# Nanobody variants against glycine cleavage system protein H

The target is glycine cleavage system protein H from unclassified Chloroflexota.

Target sequence: MFKVKQGCWYSQAGMWVQLEDGLARAGVTDFAQQTSGDVAFVALPRPGSTIRQGASLGEIETVKVTFDVTSPVSGGVREVNPALEDSPELVNQDPYGAGWLVLVELSDWETDRANLLTAEQYLDVMRAQAEEEAKNR

Starting nanobody (VHH), numbered sequentially rather than by an antibody scheme: QVQLVESGGGLVRTGGSLRLSCAASGSVSRLNLRKWYRQAPGLQREWIATILIGDLPTYASSVEGRFTGSRENEETVYLYLNNLEPEDTAVYYCEVHPGFFFKSYWGQGTQVTVSS

Backbone model:
Amino acid sequence: MFKVKQGCWYSQAGMWVQLEDGLARAGVTDFAQQTSGDVAFVALPRPGSTIRQGASLGEIETVKVTFDVTSPVSGGVREVNPALEDSPELVNQDPYGAGWLVLVELSDWETDRANLLTAEQYLDVMRAQAEEEAKNR
Amino acid sequence: QVQLVESGGGLVRTGGSLRLSCAASGSVSRLNLRKWYRQAPGLQREWIATILIGDLPTYASSVEGRFTGSRENEETVYLYLNNLEPEDTAVYYCEVHPGFFFKSYWGQGTQVTVSS
């Protein structure tokens, strides 16, 4: 079980988004990190880069897999979490806090928001994905 | 496990159109993201589109307005390439991203060649 703040949005690719005065902070959800294993390396874009919703934001390498981080928003990358070079396990330990990935200057939030989910909708997506995983076992 | 096959590439003239297809087999669902990339000789692979199940697709600026992604069913997505230019010449790849459960899967690619 996890808590989310009012106004937080979620992507179908396992990302959370929190608005911060025209900026958006994003990271991976607790569900996404739990099934991916212990994070060993995080590759993130350079500050100043432009990203589009749905594009690859970077990669996360875990002991189990390497998976693509799909951007939940469009805009300019203001900052990436500097702690993750030395402490990538923060993604596992505190995915909604110290384990954040990027801070983005939003370019088209209204379009981005239309493709994002509330926490309730995201739980429905997670249940569907978990059921699909069970069929593959 | 998932296997992907891209098809529909070919030789077309500048200004022409093609429809690429990405057919998946194995355990896929409507909630898995489908992405398109391309790679020209000597260049790095470039993301060009992501097709969300039930949502509008998103595009790289280099192809926006010319390329259109769509989904036929859980297994098959298309990428419509319009107003092709010689710079669009590349091998086009499809990727399925199963989210937080599994690694990404890729197809073998389909060649698109645009002549002047």

All structures and binding effects here are computed, and only experiments could confirm them.

## 1. L31F/F101K

The L31F/F101K variant is predicted to bind less tightly than the starting design, which remains the template. It puts an aromatic ring in CDR1 and a positive charge in CDR3. Neither design has a reliable pose, so contacts cannot explain the loss.

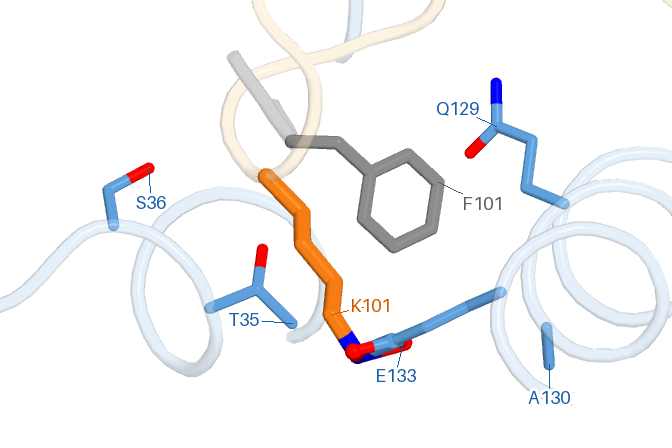
F101K near target Thr35, Ser36 and Glu133, with the old side chain in gray, the new one in orange and target residues in blue. These views use one predicted model apiece and draw its polar contacts as dashes; only those that persist from model to model count as bonds in the text.

## 2. S27W

Modeling suggests that the binder loses affinity upon S27W. A small polar CDR1 side chain becomes a bulky ring, but the binder's placement stays uncertain and the cause is unclear.

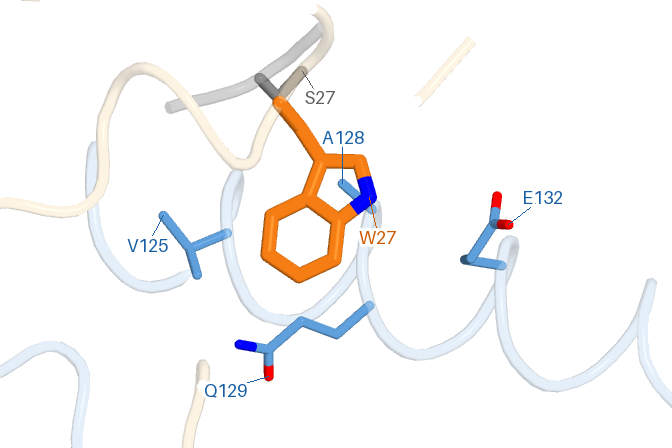
S27W near target Val125, Gln129 and Glu132, with the old binder overlaid on the new pose.

## 3. F101I

Binding under F101I is predicted to improve, and this variant becomes the template. The binder now adopts a defined pose, in which its CDR3 residue Ile101 only grazes target Glu133. So light a contact explains little; the smaller aliphatic side chain may instead help the loop settle.

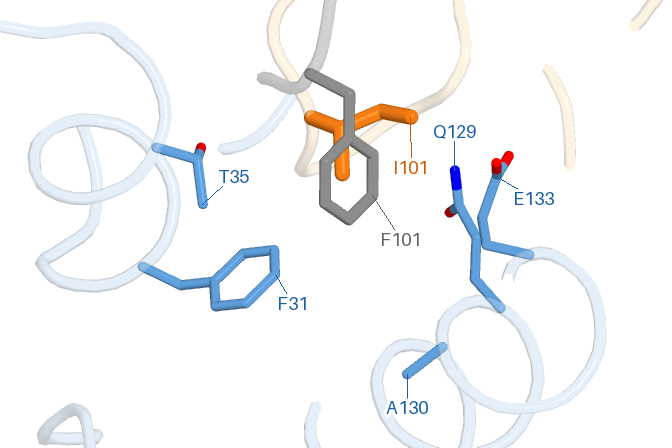
F101I near target Phe31, Thr35 and Glu133.

## 4. F100R

In silico, F100R should lower affinity. In the template, CDR3's Phe100 rests against Phe31, Met126 and Gln129 on the target's helices, whereas the arginine variant has no dependable pose. A charged group probably suits this largely nonpolar patch poorly.

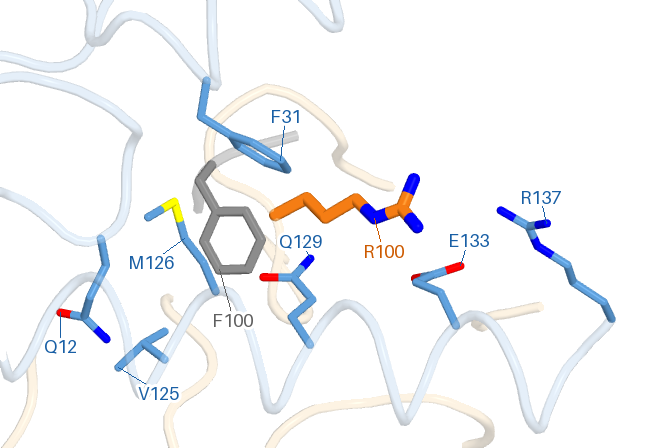
F100R near target Phe31, Met126 and Gln129, with the variant overlaid on the earlier pose.

## 5. L52S

The L52S variant is expected to bind less tightly than the template. Leu52 in CDR2 lies against target Gln53 and Asn115, and with serine the pose becomes uncertain. Although those partners are polar, they may need a side chain with leucine's reach and nonpolar surface.

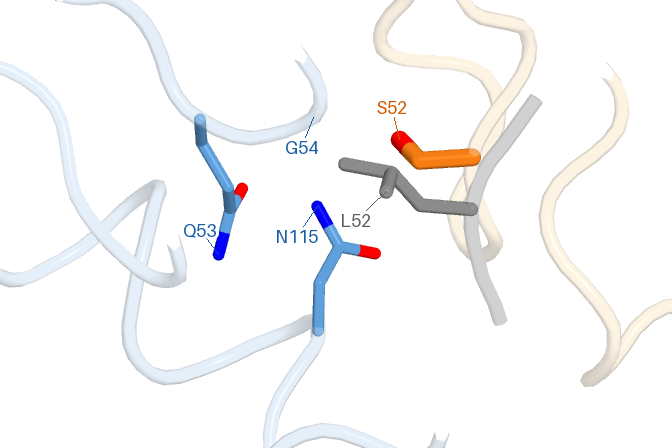
L52S near target Gln53, Gly54 and Asn115.

## 6. F102N

Modeling suggests that F102N costs the binder affinity. The CDR3 ring of Phe102 touches target Thr35, Ser36 and Val65, while the asparagine variant cannot be placed reliably. A small polar amide likely fails to replace the ring's hydrophobic packing.

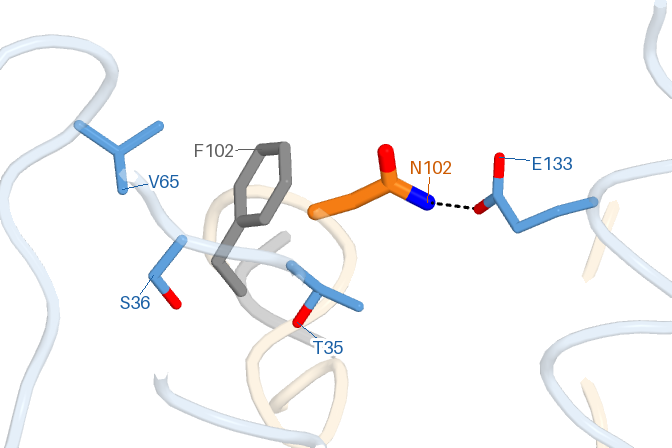
F102N near target Thr35, Ser36 and Val65.

## 7. L52V/F100E

Binding under L52V/F100E is predicted to be severely impaired. The replacements shorten the side chain beside target Gln53 and Asn115 and put a charge where a ring met target Phe31 and Met126. No clear pose remains. Both positions have already proved sensitive, so either could be responsible.

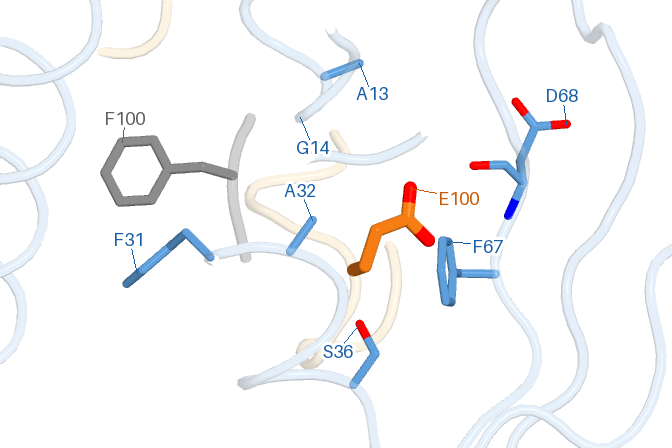
F100E near target Phe31, Ala32 and Phe67, with the variant overlaid on the earlier pose.

## 8. L52E/P98H

In silico, L52E/P98H should lower affinity sharply. Glutamate replaces the leucine beside target Gln53 and Asn115, and histidine replaces a CDR3 proline that only brushes target Gln12 and Gln129. The pose is again unresolved. Losing leucine's packing is a plausible cause, but the two effects cannot be separated.

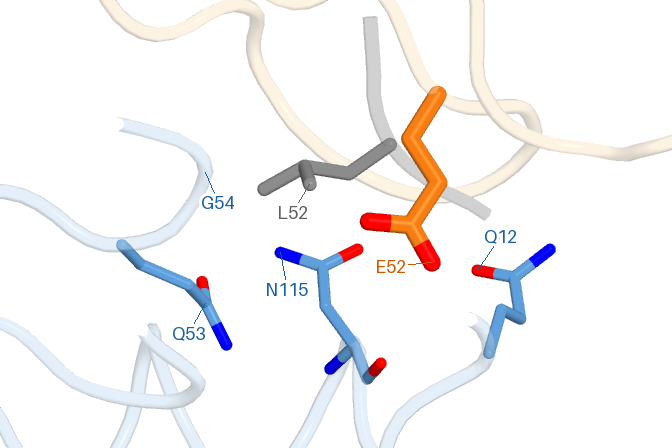
L52E near target Gln53, Gly54 and Asn115, with the variant overlaid on the earlier pose.

## 9. I53Y

The I53Y variant is predicted to bind far more tightly and becomes the template. Like isoleucine, CDR2's Tyr53 sits against target Gln12 and Leu117, but it adds a backbone hydrogen bond to Gln12. Binder Leu56 gains one to target Asn115, while binder Ser27 leaves target Glu132. The broad ring may seat CDR2 better against these target loops.

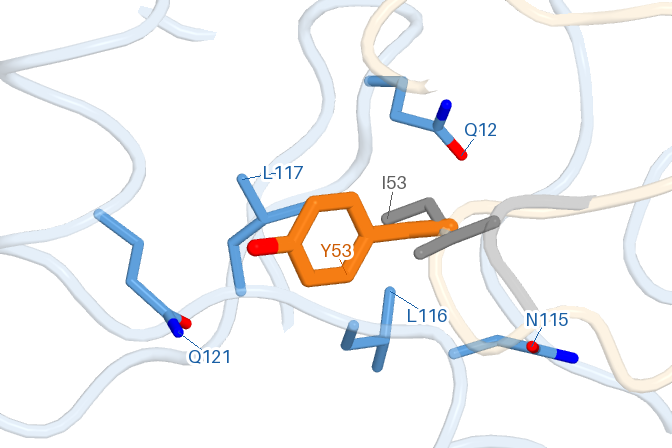
I53Y near target Gln12, Asn115 and Leu117.

## 10. Y53I/G54K

Modeling suggests that the binder loses much of its affinity upon Y53I/G54K. In the template, Tyr53 and Gly54 make backbone hydrogen bonds to target Gln12 and Asn115, respectively; the variant has no trustworthy pose. Undoing the tyrosine could alone explain a large loss, so lysine's share is unknown.

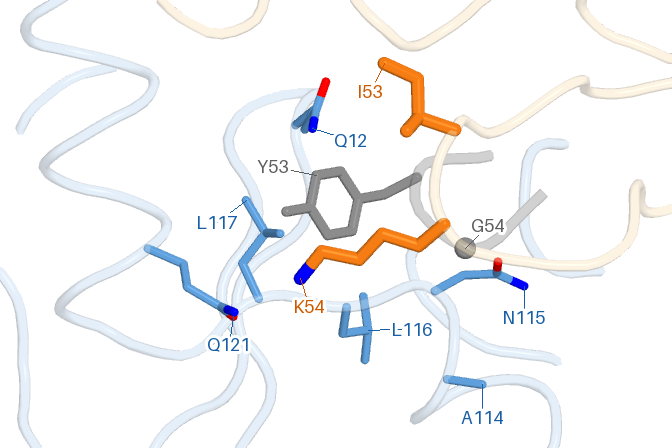
Y53I/G54K near target Gln12, Asn115 and Leu117.

## 11. F100G

Binding under F100G is predicted to be impaired. In this template, Phe100 contacts target Ala13, Gly14 and Ala32. Glycine instead forms backbone hydrogen bonds with target Gln12 and Tyr122, and binder Ile101 and Phe102 find new packing, but binder Arg30 loses its bond to Gln12. The gains apparently cannot make up for the missing ring.

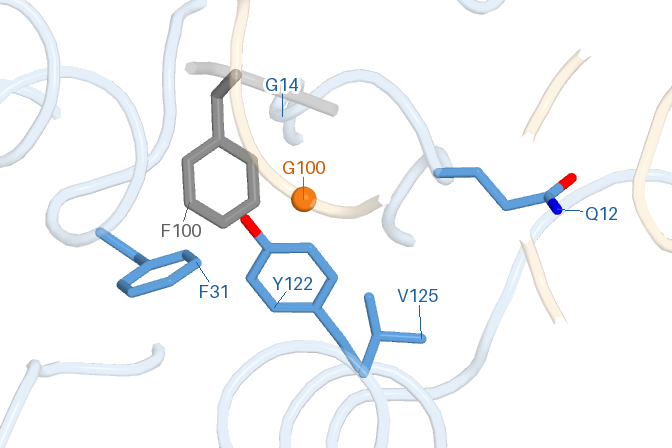
F100G near target Gln12, Phe31 and Tyr122, with the old binder overlaid on the new pose.

## 12. P98R/G99A

In silico, P98R/G99A should raise affinity, and both replacements enter the template. These CDR3 positions barely reach the target: the old pair skims its Gln129, while Arg98 skims its Gln12 and Ala99 both.

Elsewhere, binder Phe100 gains packing with target Ser11 and a backbone-to-backbone hydrogen bond with target Gln12, and binder Tyr53 reaches target Asn115. Exchanging a rigid proline and a flexible glycine may reshape the loop, though neither replacement can be credited alone.

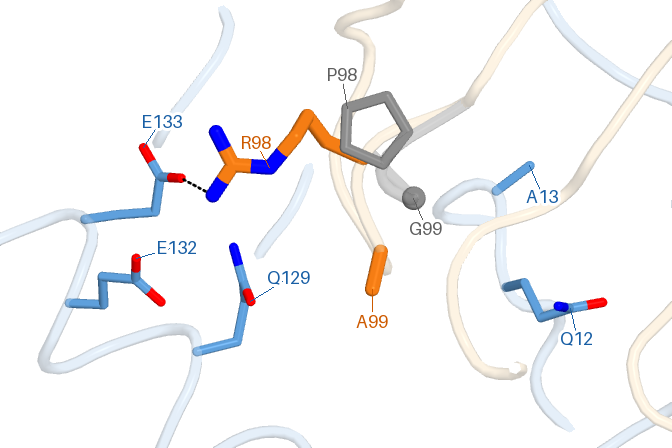
P98R/G99A near target Gln12, Ala13 and Gln129.

## 13. L56N

The L56N variant is expected to bind far less tightly than the template. Asparagine keeps this CDR2 position's backbone hydrogen bond to target Asn115 but loses leucine's contact with target Thr111. Binder Lys35, Tyr53 and Phe100 also shed packing, although Ala99 and Phe100 gain some elsewhere. Leucine's nonpolar contact may steady the wider interface.

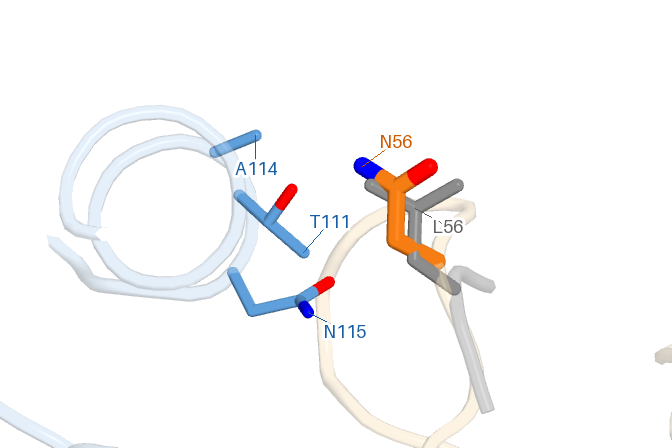
L56N near target Thr111, Ala114 and Asn115.

## 14. Y59E

Modeling suggests that the binder loses affinity upon Y59E. This CDR2 position keeps its backbone hydrogen bond to target Arg52, and glutamate forms no salt bridge. CDR1 gains contacts, but binder Tyr53 and Gly54 lose theirs with target Asn115, and binder Lys35 no longer packs against target Thr70. The effect appears indirect.

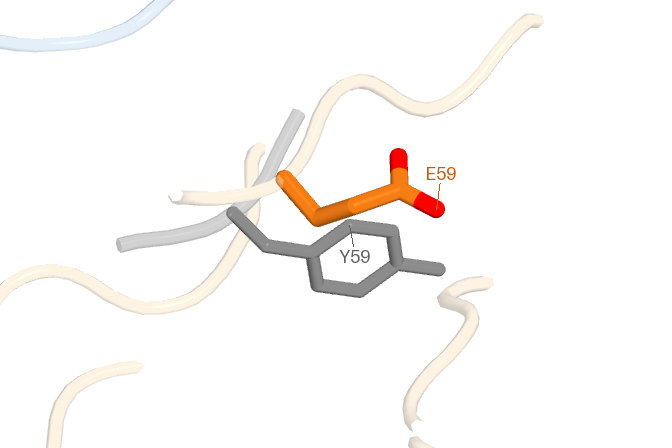
Y59E, with no target residue close enough to be drawn.

## 15. S27P/Y53T

Binding under S27P/Y53T is predicted to be greatly impaired. Binder position 27 makes no lasting contact as either residue. Thr53 still touches and hydrogen-bonds to target Gln12 but lacks tyrosine's packing against target Asn115 and Leu117. Binder Arg30 and Leu31 also lose their backbone bonds to Gln12. The missing ring is a likely cause, though proline could disturb CDR1 too.

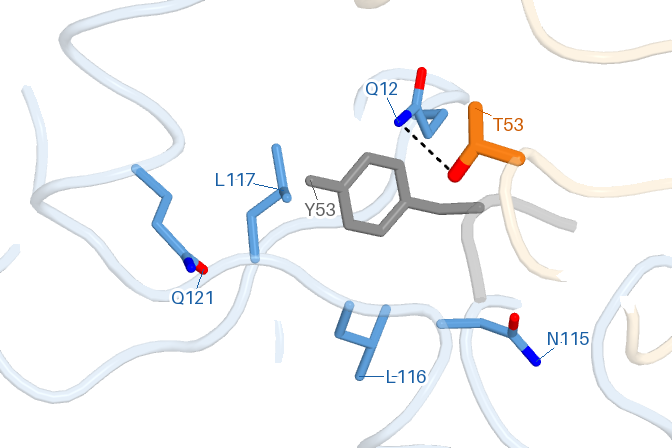
Y53T near target Gln12, Asn115 and Leu117.

## 16. L31H/K35R

In silico, L31H/K35R should lower affinity, although both CDR1 positions gain partners. His31 keeps leucine's contacts with target Gln12 and Val125 and adds Ala128 and Gln129. Arg35 keeps lysine's salt bridge to target Asp68 and hydrogen bond to Thr70, trading packing against Thr70 for a bond to the target's Gly54 backbone.

However, binder Phe100 and Tyr53 lose the contacts they gained with P98R/G99A. Those may matter more than the additions, and neither replacement is tested alone.

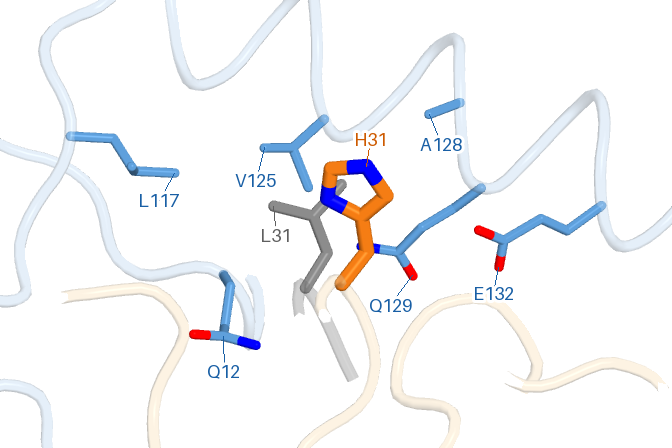
L31H near target Gln12, Val125 and Gln129.

## 17. I101M

The I101M variant is predicted to bind about as well as the template, which keeps its isoleucine. Both side chains lie against target Phe31 and Thr35, and methionine also reaches target Glu133. The site seems to accept either branched or flexible nonpolar chains.

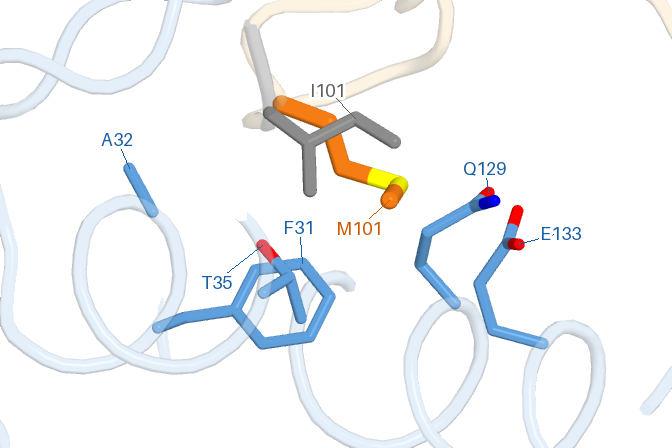
I101M near target Phe31, Thr35 and Glu133.

## 18. Y59R

Modeling suggests that Y59R weakens binding. The backbone hydrogen bond to target Arg52 persists, and a few nonpolar contacts appear elsewhere. However, binder Tyr53 loses packing with target Gln12 and Asn115, as does binder Lys35 with target Thr70. Since both charges fare poorly here, tyrosine may support the binder's own shape.

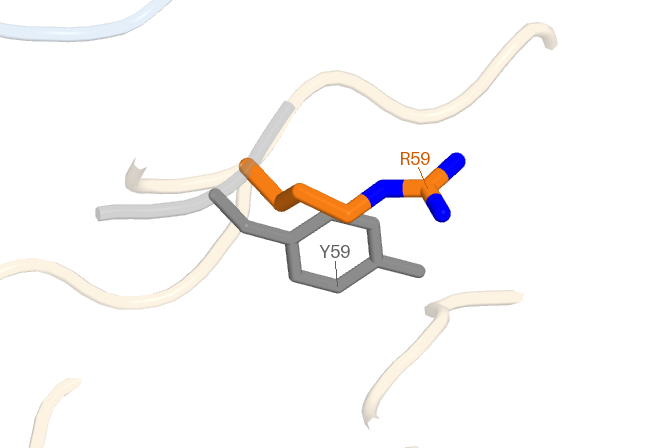
Y59R, with no target residue close enough to be drawn.

## The best design and what the target favors

The best design carries I53Y/P98R/G99A/F101I. It has a well-defined modeled interface and is predicted to bind far more tightly than the starting design.

Final sequence: QVQLVESGGGLVRTGGSLRLSCAASGSVSRLNLRKWYRQAPGLQREWIATILYGDLPTYASSVEGRFTGSRENEETVYLYLNNLEPEDTAVYYCEVHRAFIFKSYWGQGTQVTVSS

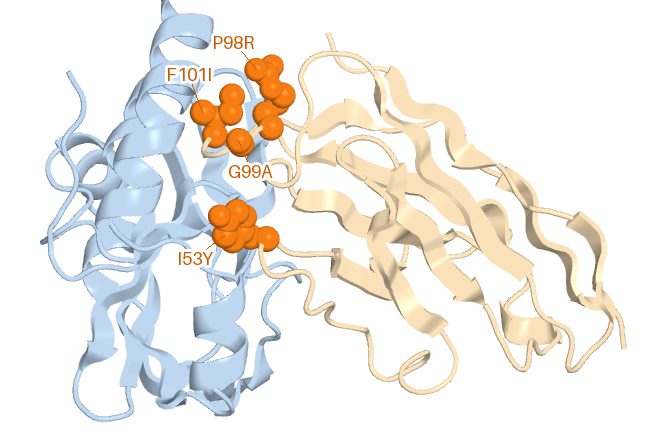
The whole final complex, with the target in pale blue, the binder in pale orange and side chains that differ from the start as orange spheres.

The predictions favor a hydrophobic CDR3 tip. Binder Phe100 nestles among target Phe31, Leu117, Tyr122, Val125 and Met126, and binder Phe102 meets target Val28, Ala32, Ile60 and Phe67. Between them, isoleucine or methionine suits position 101. Arg98 and Ala99 are favored as a pair, probably for loop shape.

In CDR2, the predictions favor tyrosine at 53 and 59 and leucine at 52 and 56. Polar contacts complete the modeled interface. Target Gln12 makes backbone hydrogen bonds with binder residues 30, 31, 53 and 100, and target Asn115 with 54 and 56. Salt bridges join binder Lys35 to target Asp68 and binder Glu64 to target Arg52.

The predictions disfavor charge or loss of the ring at binder position 100, small polar residues at 52, 56 and 102, and either charge at 59. They also give little reason to add contacts at the expense of those around target Gln12 and Asn115.